Student: The target is a Knr4/Smi1-like domain-containing protein from Pseudomonadota: MDSMNIEALKQILQSWINEGYAEGELSVEPEWYVLWHPEEIEEINRDYQLPEYAPGFLTFGGNGGGELLVVNDVGEVFYLPSIGMAPDTAIKIASNLQEFKEYMQ

The starting minibinder is: SNLSPEERKKRQKLFIGLQKFVRDLEEKYNQGDEEGAEKLLKELAASEDLKEFYRSDKKARYQFEAVMERNKESGFYEYLQRAKKILR

A model of the two together, with the target as the first chain:
């Protein structure tokens, strides 16, 4: 229930896509979201090097402006900068993905 | 976002590229690999795409400046200043 991994994240993203979410306004910072497709998230996490530079985080989207939407292994949601990415640059925006979903317009 | 899907992917790749440059440069600094660091700075100078990106994208500049500020007490700062001069 509280464990978050790549397979759980894929299922959640697929569910959101099935409901019609793709991109739009967020009611919190960083004010915009673009969801990655479930089939792309392994490649995108590798390309941004999250396992190396933000261990414990998985990216599931971005804001189109160089910030990444990420979730940690207990399901808390943050955003991170691309350049200078580190765990201590993460800013928490939701306690879980269910709460984050409520911010998506 | 005001960008098309194609423009977003292009911007994404440019962010990844500049992120990688900063990390590779820091790795060379930490290793004491002066020749490797110089090679990376030369490659940056030859990268018209990254230079144009930096000059045109406020978020790229903001994120790079944040890296510089965090490192201002480090010897790595000199390399970051040189990179900024190239990108400017």
């Amino acid at each position: 229930m509280d464990s978050m991994n790549i397979e759980a994240l894929k299922q959640i993203l697929q569910s959101w896509i099935n409901e019609g979410y793709a991109e739009g306004e967020l009611s919190v910072e960083p004010e915009w979201y673009v969801l990655w497709h479930p089939e792309e998230i392994e490649e995108i996490n590798r390309d941004y090097q999250l396992p190396e530079y933000a261990p414990g985080f998985l990216t599931f989207g971005g804001n189109g402006g160089g910030e990444l939407l990420v979730v940690n292994d207990v399901g808390e949601v943050f955003y991170l900068p691309s350049i200078g990415m580190a765990p201590d640059t993460a800013i928490k925006i939701a306690s879980n993905l269910q709460e984050f979903k409520e911010y998506m317009q | 976002s005001n960008l098309s899907p194609e423009e977003r992917k292009k911007r994404q790749k440019l962010f990844i590229g500049l992120q990688k440059f900063v990390r590779d440069l820091e790795e060379k600094y930490n290793q004491g690999d002066e020749e490797g660091a110089e090679k990376l700075l030369k490659e940056l100078a030859a990268s018209e795409d990254l230079k144009e990106f930096y000059r045109s994208d406020k978020k790229a500049r903001y994120q790079f400046e944040a890296v510089m500020e965090r490192n201002k007490e480090s010897g790595f700062y000199e390399y970051l200043q040189r990179a900024k001069k190239i990108l400017r």

All structures and binding outcomes here are computed predictions, with no experiment behind them.

True or false: changing the binder's F to M at position 15 and R to V at position 23 weakens predicted binding.

Tutor: False; it barely shifts, so the starting design remains the current lead. On the binder's first helix, M15 keeps the contacts with target G66, S82 and I83 but loses G65. V23 still meets target Y53, without the hydrogen bond to the M85 backbone.

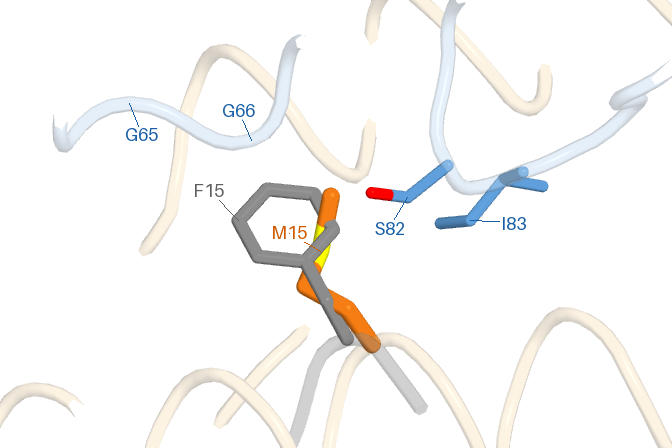
F to M at position 15 near target G65, G66, S82 and I83, with the old side chain gray, the new orange and target residues blue. Throughout, dashed lines are the polar contacts of just the one model drawn; some don't hold up in repeat predictions, and the text doesn't count them.

Student: Predicted gain, loss or no change from L to F at position 18 with Q to R at position 63?

Tutor: A large loss, with no reliable bound arrangement. Binder L18 and Q63 both lie against target I83, and Q63, on helix 4, hydrogen-bonds to the target backbone at G66, S82 and I83. Bulkier residues may not fit, though either substitution could be responsible.

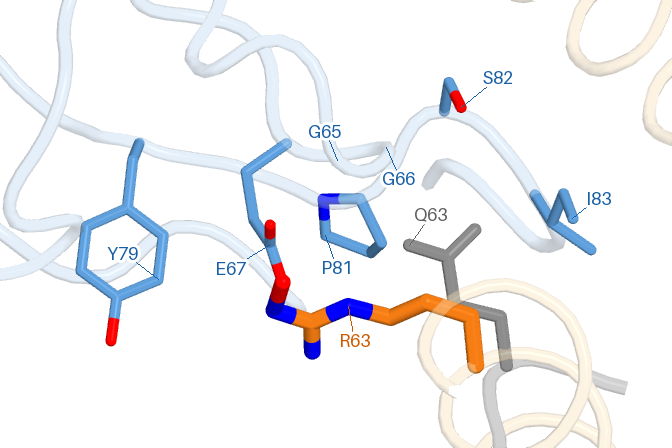
Q to R at position 63, near target G66, P81, S82 and I83.

Student: Is the variant with R to D at position 11 and R to E at position 23 expected to bind worse?

Tutor: No, about equally. The arginines' hydrogen bonds to the target backbone at G64 and M85 disappear, suggesting they are dispensable, while binder E23 still rests on target Y53.

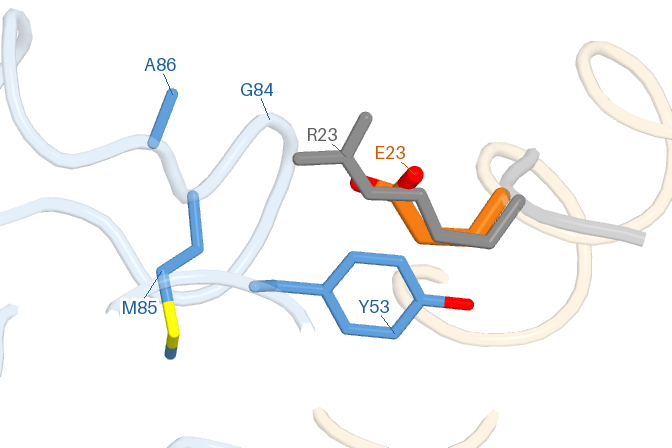
R to E at position 23, near target Y53 and M85.

Student: Say whether I to N at position 16 with L to Y at position 18 hurts or helps predicted binding.

Tutor: It hurts badly, and no dependable complex emerges. Binder I16 normally sits against target D47 and Y48, and L18 against I83. Adding polar groups at these hydrophobic positions may spoil the fit.

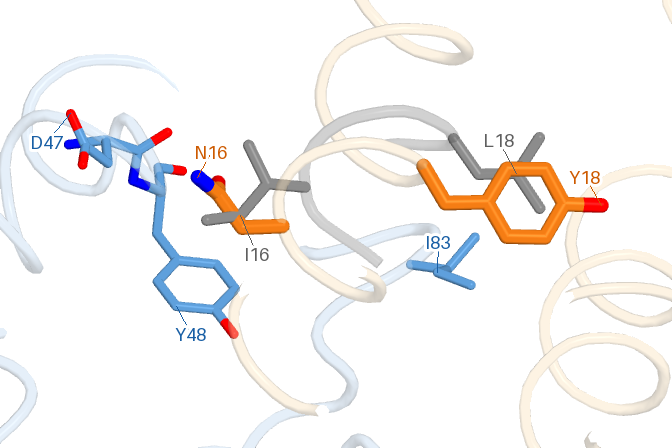
I to N at position 16 and L to Y at position 18, near target D47, Y48 and I83.

Student: What's the predicted effect of Q to N at position 63?

Tutor: Negative, strongly. Asparagine still touches target I83 but loses P81 and the backbone hydrogen bonds. It carries the same amide on a shorter chain, so it probably cannot reach.

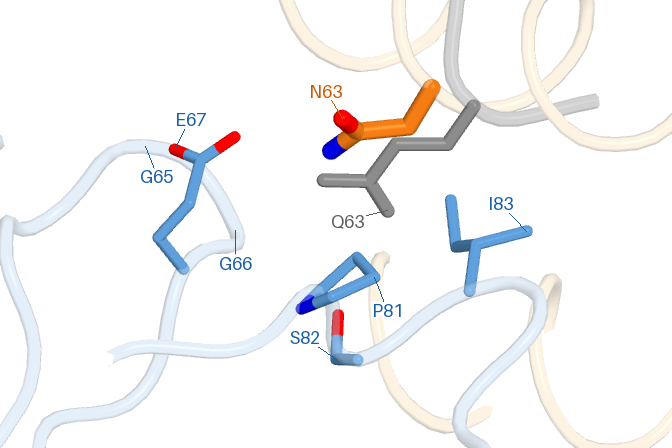
Q to N at position 63, near target G66, P81, S82 and I83.

Student: True or false: F to Y at position 15 makes a weaker predicted binder.

Tutor: False, it is predicted to be much stronger and becomes the current lead. The ring keeps its contacts with target G65, G66, S82 and I83, and tyrosine adds a hydrogen bond to the G65 backbone. Glycine leaves its backbone accessible, which may suit the new hydroxyl.

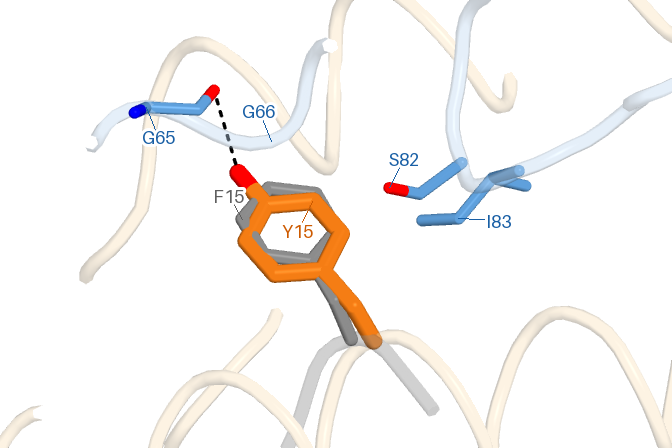
F to Y at position 15, near target G65, G66, S82 and I83.

Student: Gain, loss or no change in modelled binding from K to E at position 20 with R to M at position 23?

Tutor: No real change, so neither is kept. Position 20 only grazes the target with either charge, and binder M23 retains target Y53 while giving up the M85 hydrogen bond.

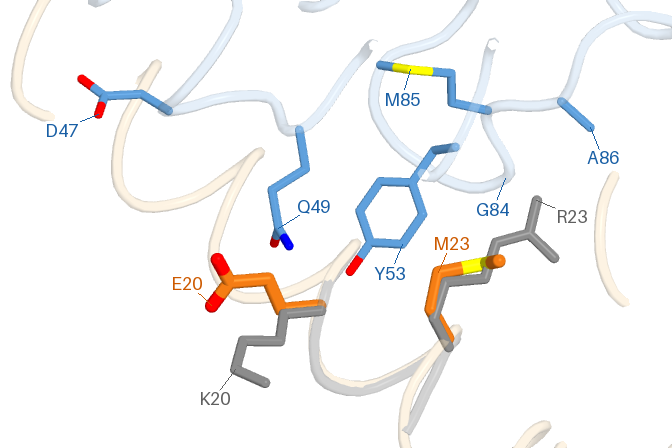
K to E at position 20 and R to M at position 23, near target Q49, Y53 and M85.

Student: Is the variant with Q to I at position 12 and Q to A at position 63 predicted to bind worse?

Tutor: Yes, far worse. Binder I12 keeps target Y48 and adds I44, but A63 loses glutamine's hydrogen bonds. Given the asparagine result at 63, that loss is the likelier cause.

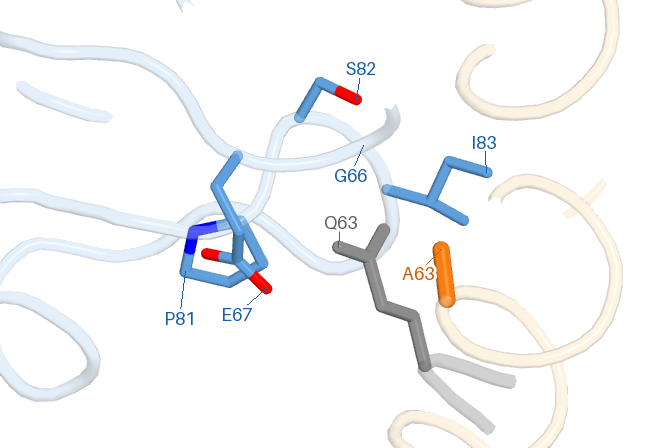
Q to A at position 63, near target G66, S82 and I83.

Student: Does Q to N at position 12 with Q to F at position 19 hurt or help predicted binding?

Tutor: It hurts greatly. Binder N12 gains a hydrogen bond to target Y48, but F19 loses one to the G84 backbone, and binder Q63 loses its bond to target S82. The ring may disturb this loop, though neither substitution is isolated.

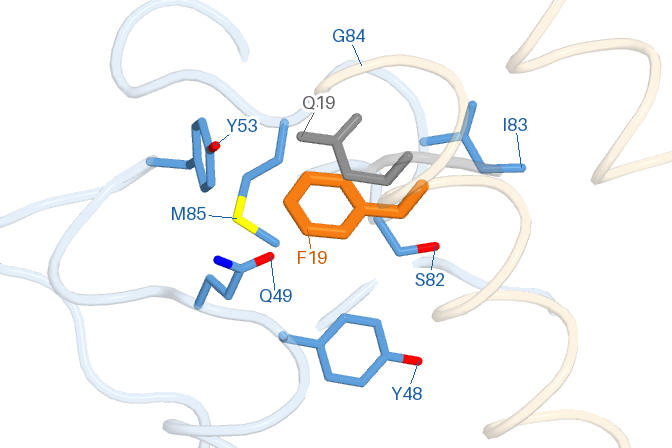
Q to F at position 19, near target Y53, S82, G84 and M85.

Student: What's the computed effect of Y to V at position 15 with R to M at position 23?

Tutor: Sharply negative. Binder V15 touches only target G66, losing the ring's broad coverage and the G65 hydrogen bond. Methionine at 23 is tolerated in an earlier variant, which points toward valine.

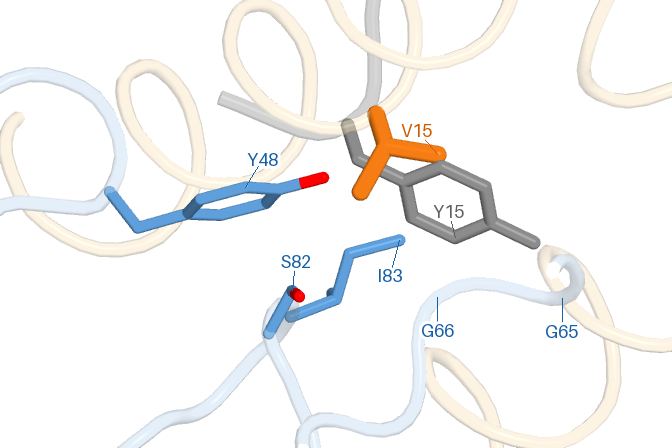
Y to V at position 15, near target G65, G66, S82 and I83.

Student: True or false: I to R at position 16 weakens predicted binding.

Tutor: True, by a lot, despite a new salt bridge to target D47. Binder Q19 loses its contact with target I83 and its bond to G84. A compact hydrophobic side chain beside target Y48 may seat the helix better.

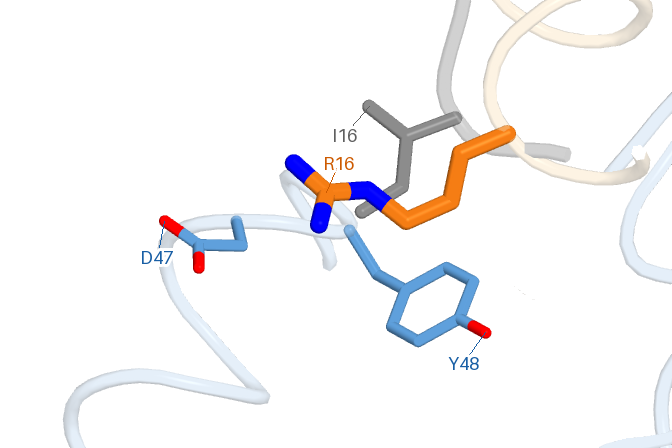
I to R at position 16, near target D47 and Y48.

Student: Predicted gain, loss or no change from R to L at position 11 with Q to N at position 19?

Tutor: Gain, and this becomes the current lead. Binder L11 gives up the hydrogen bond to target G64, while N19 keeps target S82, I83 and the G84 bond but leaves Y53. Binder K9 regains a salt bridge to target E40, yet the contacts offer no clear explanation.

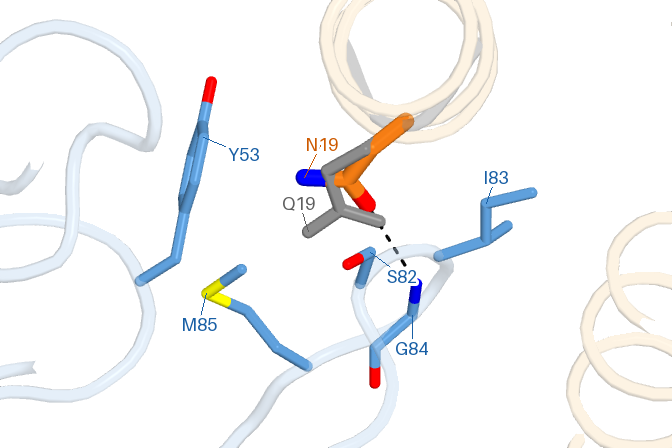
Q to N at position 19, near target S82, I83 and G84.

Student: Is the variant with R to E at position 8 and N to Q at position 19 expected to bind worse?

Tutor: Yes, worse. Binder E8 loses arginine's salt bridge to target E23 and only brushes V34, while Q19 makes the same contacts as asparagine. Either the charge reversal or the longer amide could contribute.

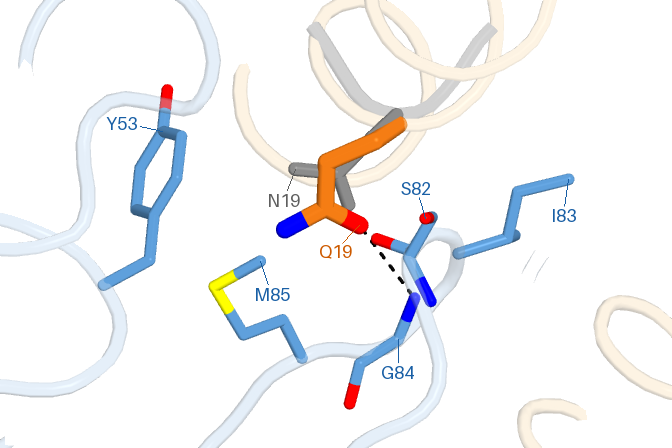
N to Q at position 19, near target S82, I83 and G84.

Student: Say whether R to H at position 23 with Y to E at position 62 hurts or helps modelled binding.

Tutor: It helps, and both join the current lead. Binder H23 preserves the contacts with target Y53 and M85, and binder N19 adds a hydrogen bond to the M85 backbone. Position 62 has no stable target contact either way, but could act indirectly.

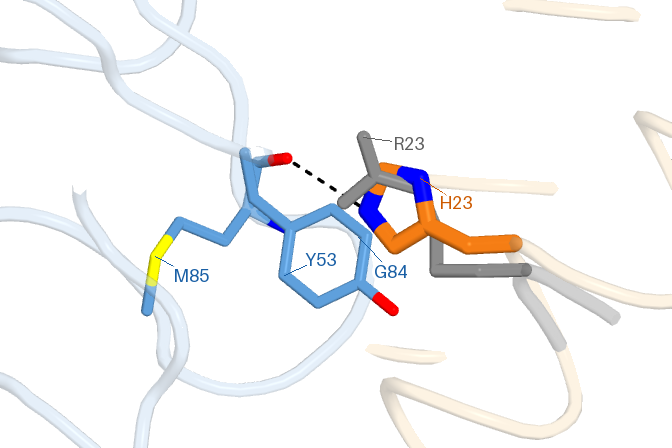
R to H at position 23, near target Y53, G84 and M85.

Student: What's the predicted effect of R to K at position 8 with K to R at position 20?

Tutor: Neutral, so the current lead stands. Binder K8 keeps the salt bridge to target E23 but loses V34, while R20 gains a hydrogen bond to target Q49.

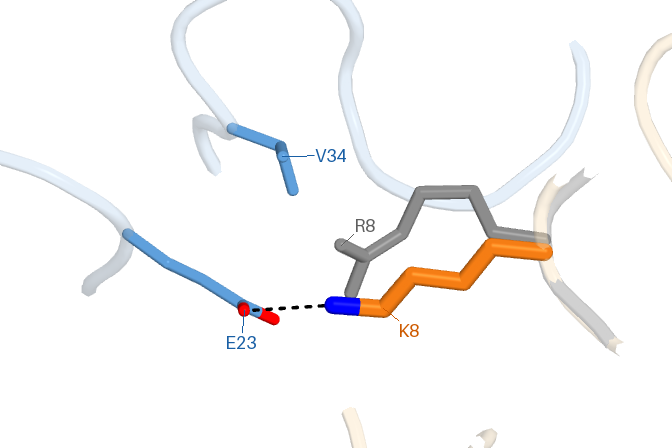
R to K at position 8, near target E23 and V34.

Student: True or false: L to T at position 11 with N to V at position 19 weakens predicted binding.

Tutor: True. Position 11 has little contact to lose. Binder V19 still meets target S82 and I83, but lacks the amide that bonds to the G84 and M85 backbone, a plausible cause.

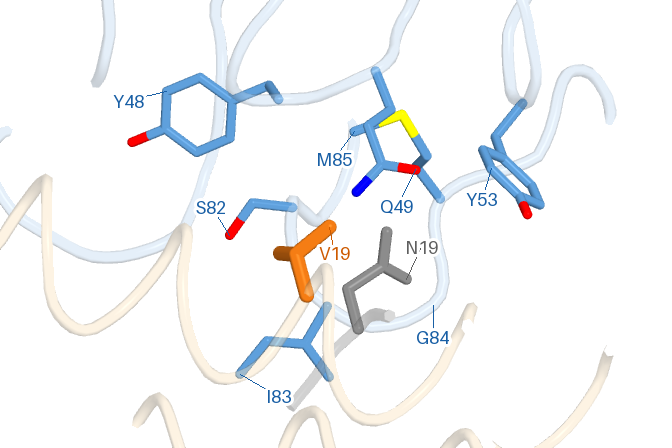
N to V at position 19, near target S82, I83, G84 and M85.

Student: Predicted gain, loss or no change from R to Y at position 8 with Y to A at position 15?

Tutor: Essentially no change, and neither is kept. Binder A15 retains only target I83. Binder Y8 trades its salt bridge for contact with target W36 and a hydrogen bond to the G64 backbone, which may compensate for the missing ring.

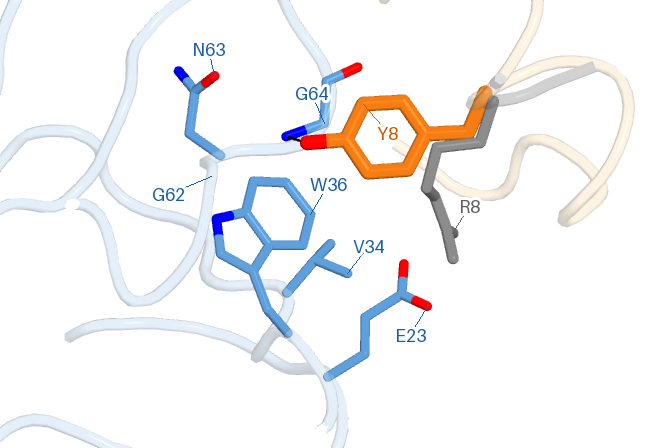
R to Y at position 8, near target E23, V34, W36 and G64.

Student: Is the variant with K to E at position 59 and A to V at position 60 predicted to bind worse?

Tutor: No, about equally. On helix 4, binder E59 turns a salt bridge with target E67 into a pairing of like charges. Its new hydrogen bonds to target N63 and G66, plus binder V60 settling against target I83, may offset that.

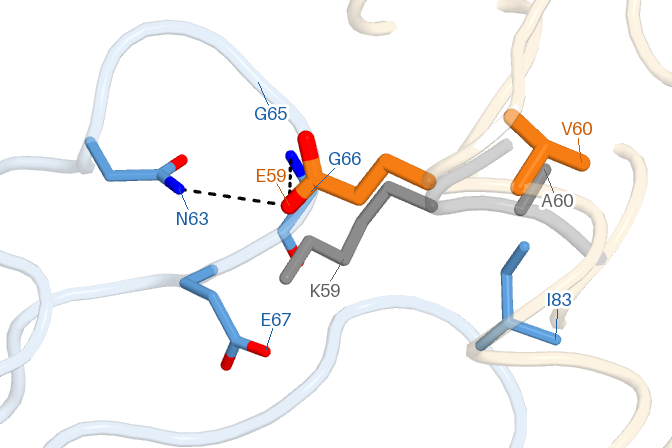
K to E at position 59 and A to V at position 60, near target N63, G66, E67 and I83.

Student: Does A to M at position 37 with R to K at position 70 hurt or help predicted binding?

Tutor: Neither. Position 37, on helix 2, makes no lasting target contact. Binder K70 exchanges a hydrogen bond to the target's G84 backbone for a salt bridge with D88, apparently an even trade.

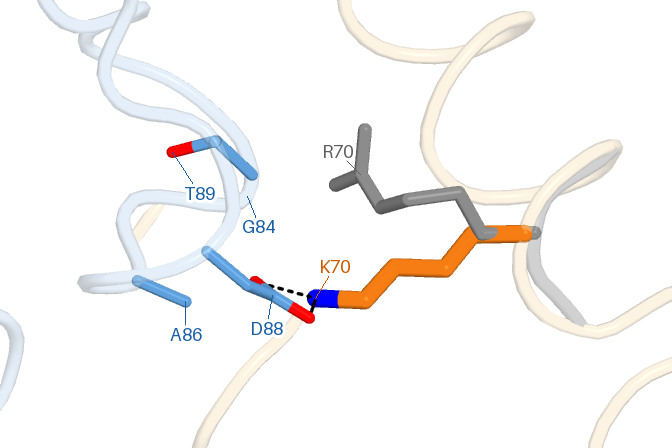
R to K at position 70, near target G84 and D88.

Student: Which design ranks highest overall?

Tutor: The current lead, carrying L11, Y15, N19, H23 and E62, is predicted to bind far better than the start: SNLSPEERKKLQKLYIGLNKFVHDLEEKYNQGDEEGAEKLLKELAASEDLKEFYRSDKKAREQFEAVMERNKESGFYEYLQRAKKILR

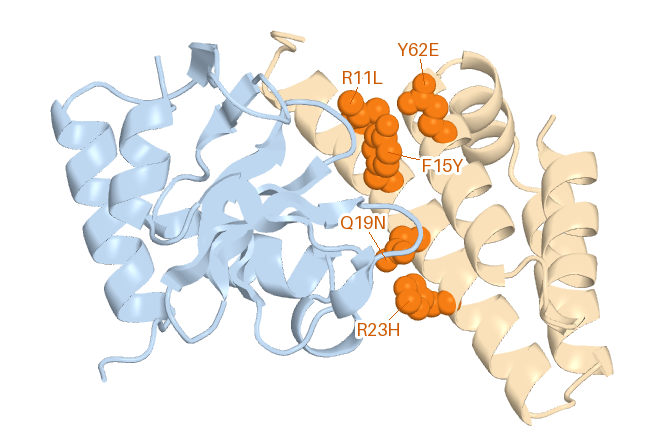
The final complex, with the target pale blue, the binder pale orange and side chains that differ from the start as orange spheres.

Student: What does this target want from a binder?

Tutor: The predictions favor side chains on helices 1 and 4 that cover target I83 and hydrogen-bond to the loop backbone around G65 to G66 and S82 to M85. On the binder, that means glutamine at 63, tyrosine at 15 and an amide at 19, probably asparagine. Alanine at 15 is tolerated alongside tyrosine at 8.

They also favor isoleucine at 16 against target D47 and Y48 and, less certainly, glutamine at 12, leucine at 18 and a positive or aromatic residue at 8. The best design has histidine at 23, but positions 11, 20, 23, 59 and 70 accept alternatives.

They disfavor shortening the side chain at 63 or placing arginine at 16. Paired substitutions also caution against arginine at 63, asparagine at 16, aromatics at 18, valine at 15, hydrophobic residues at 19 and glutamate at 8.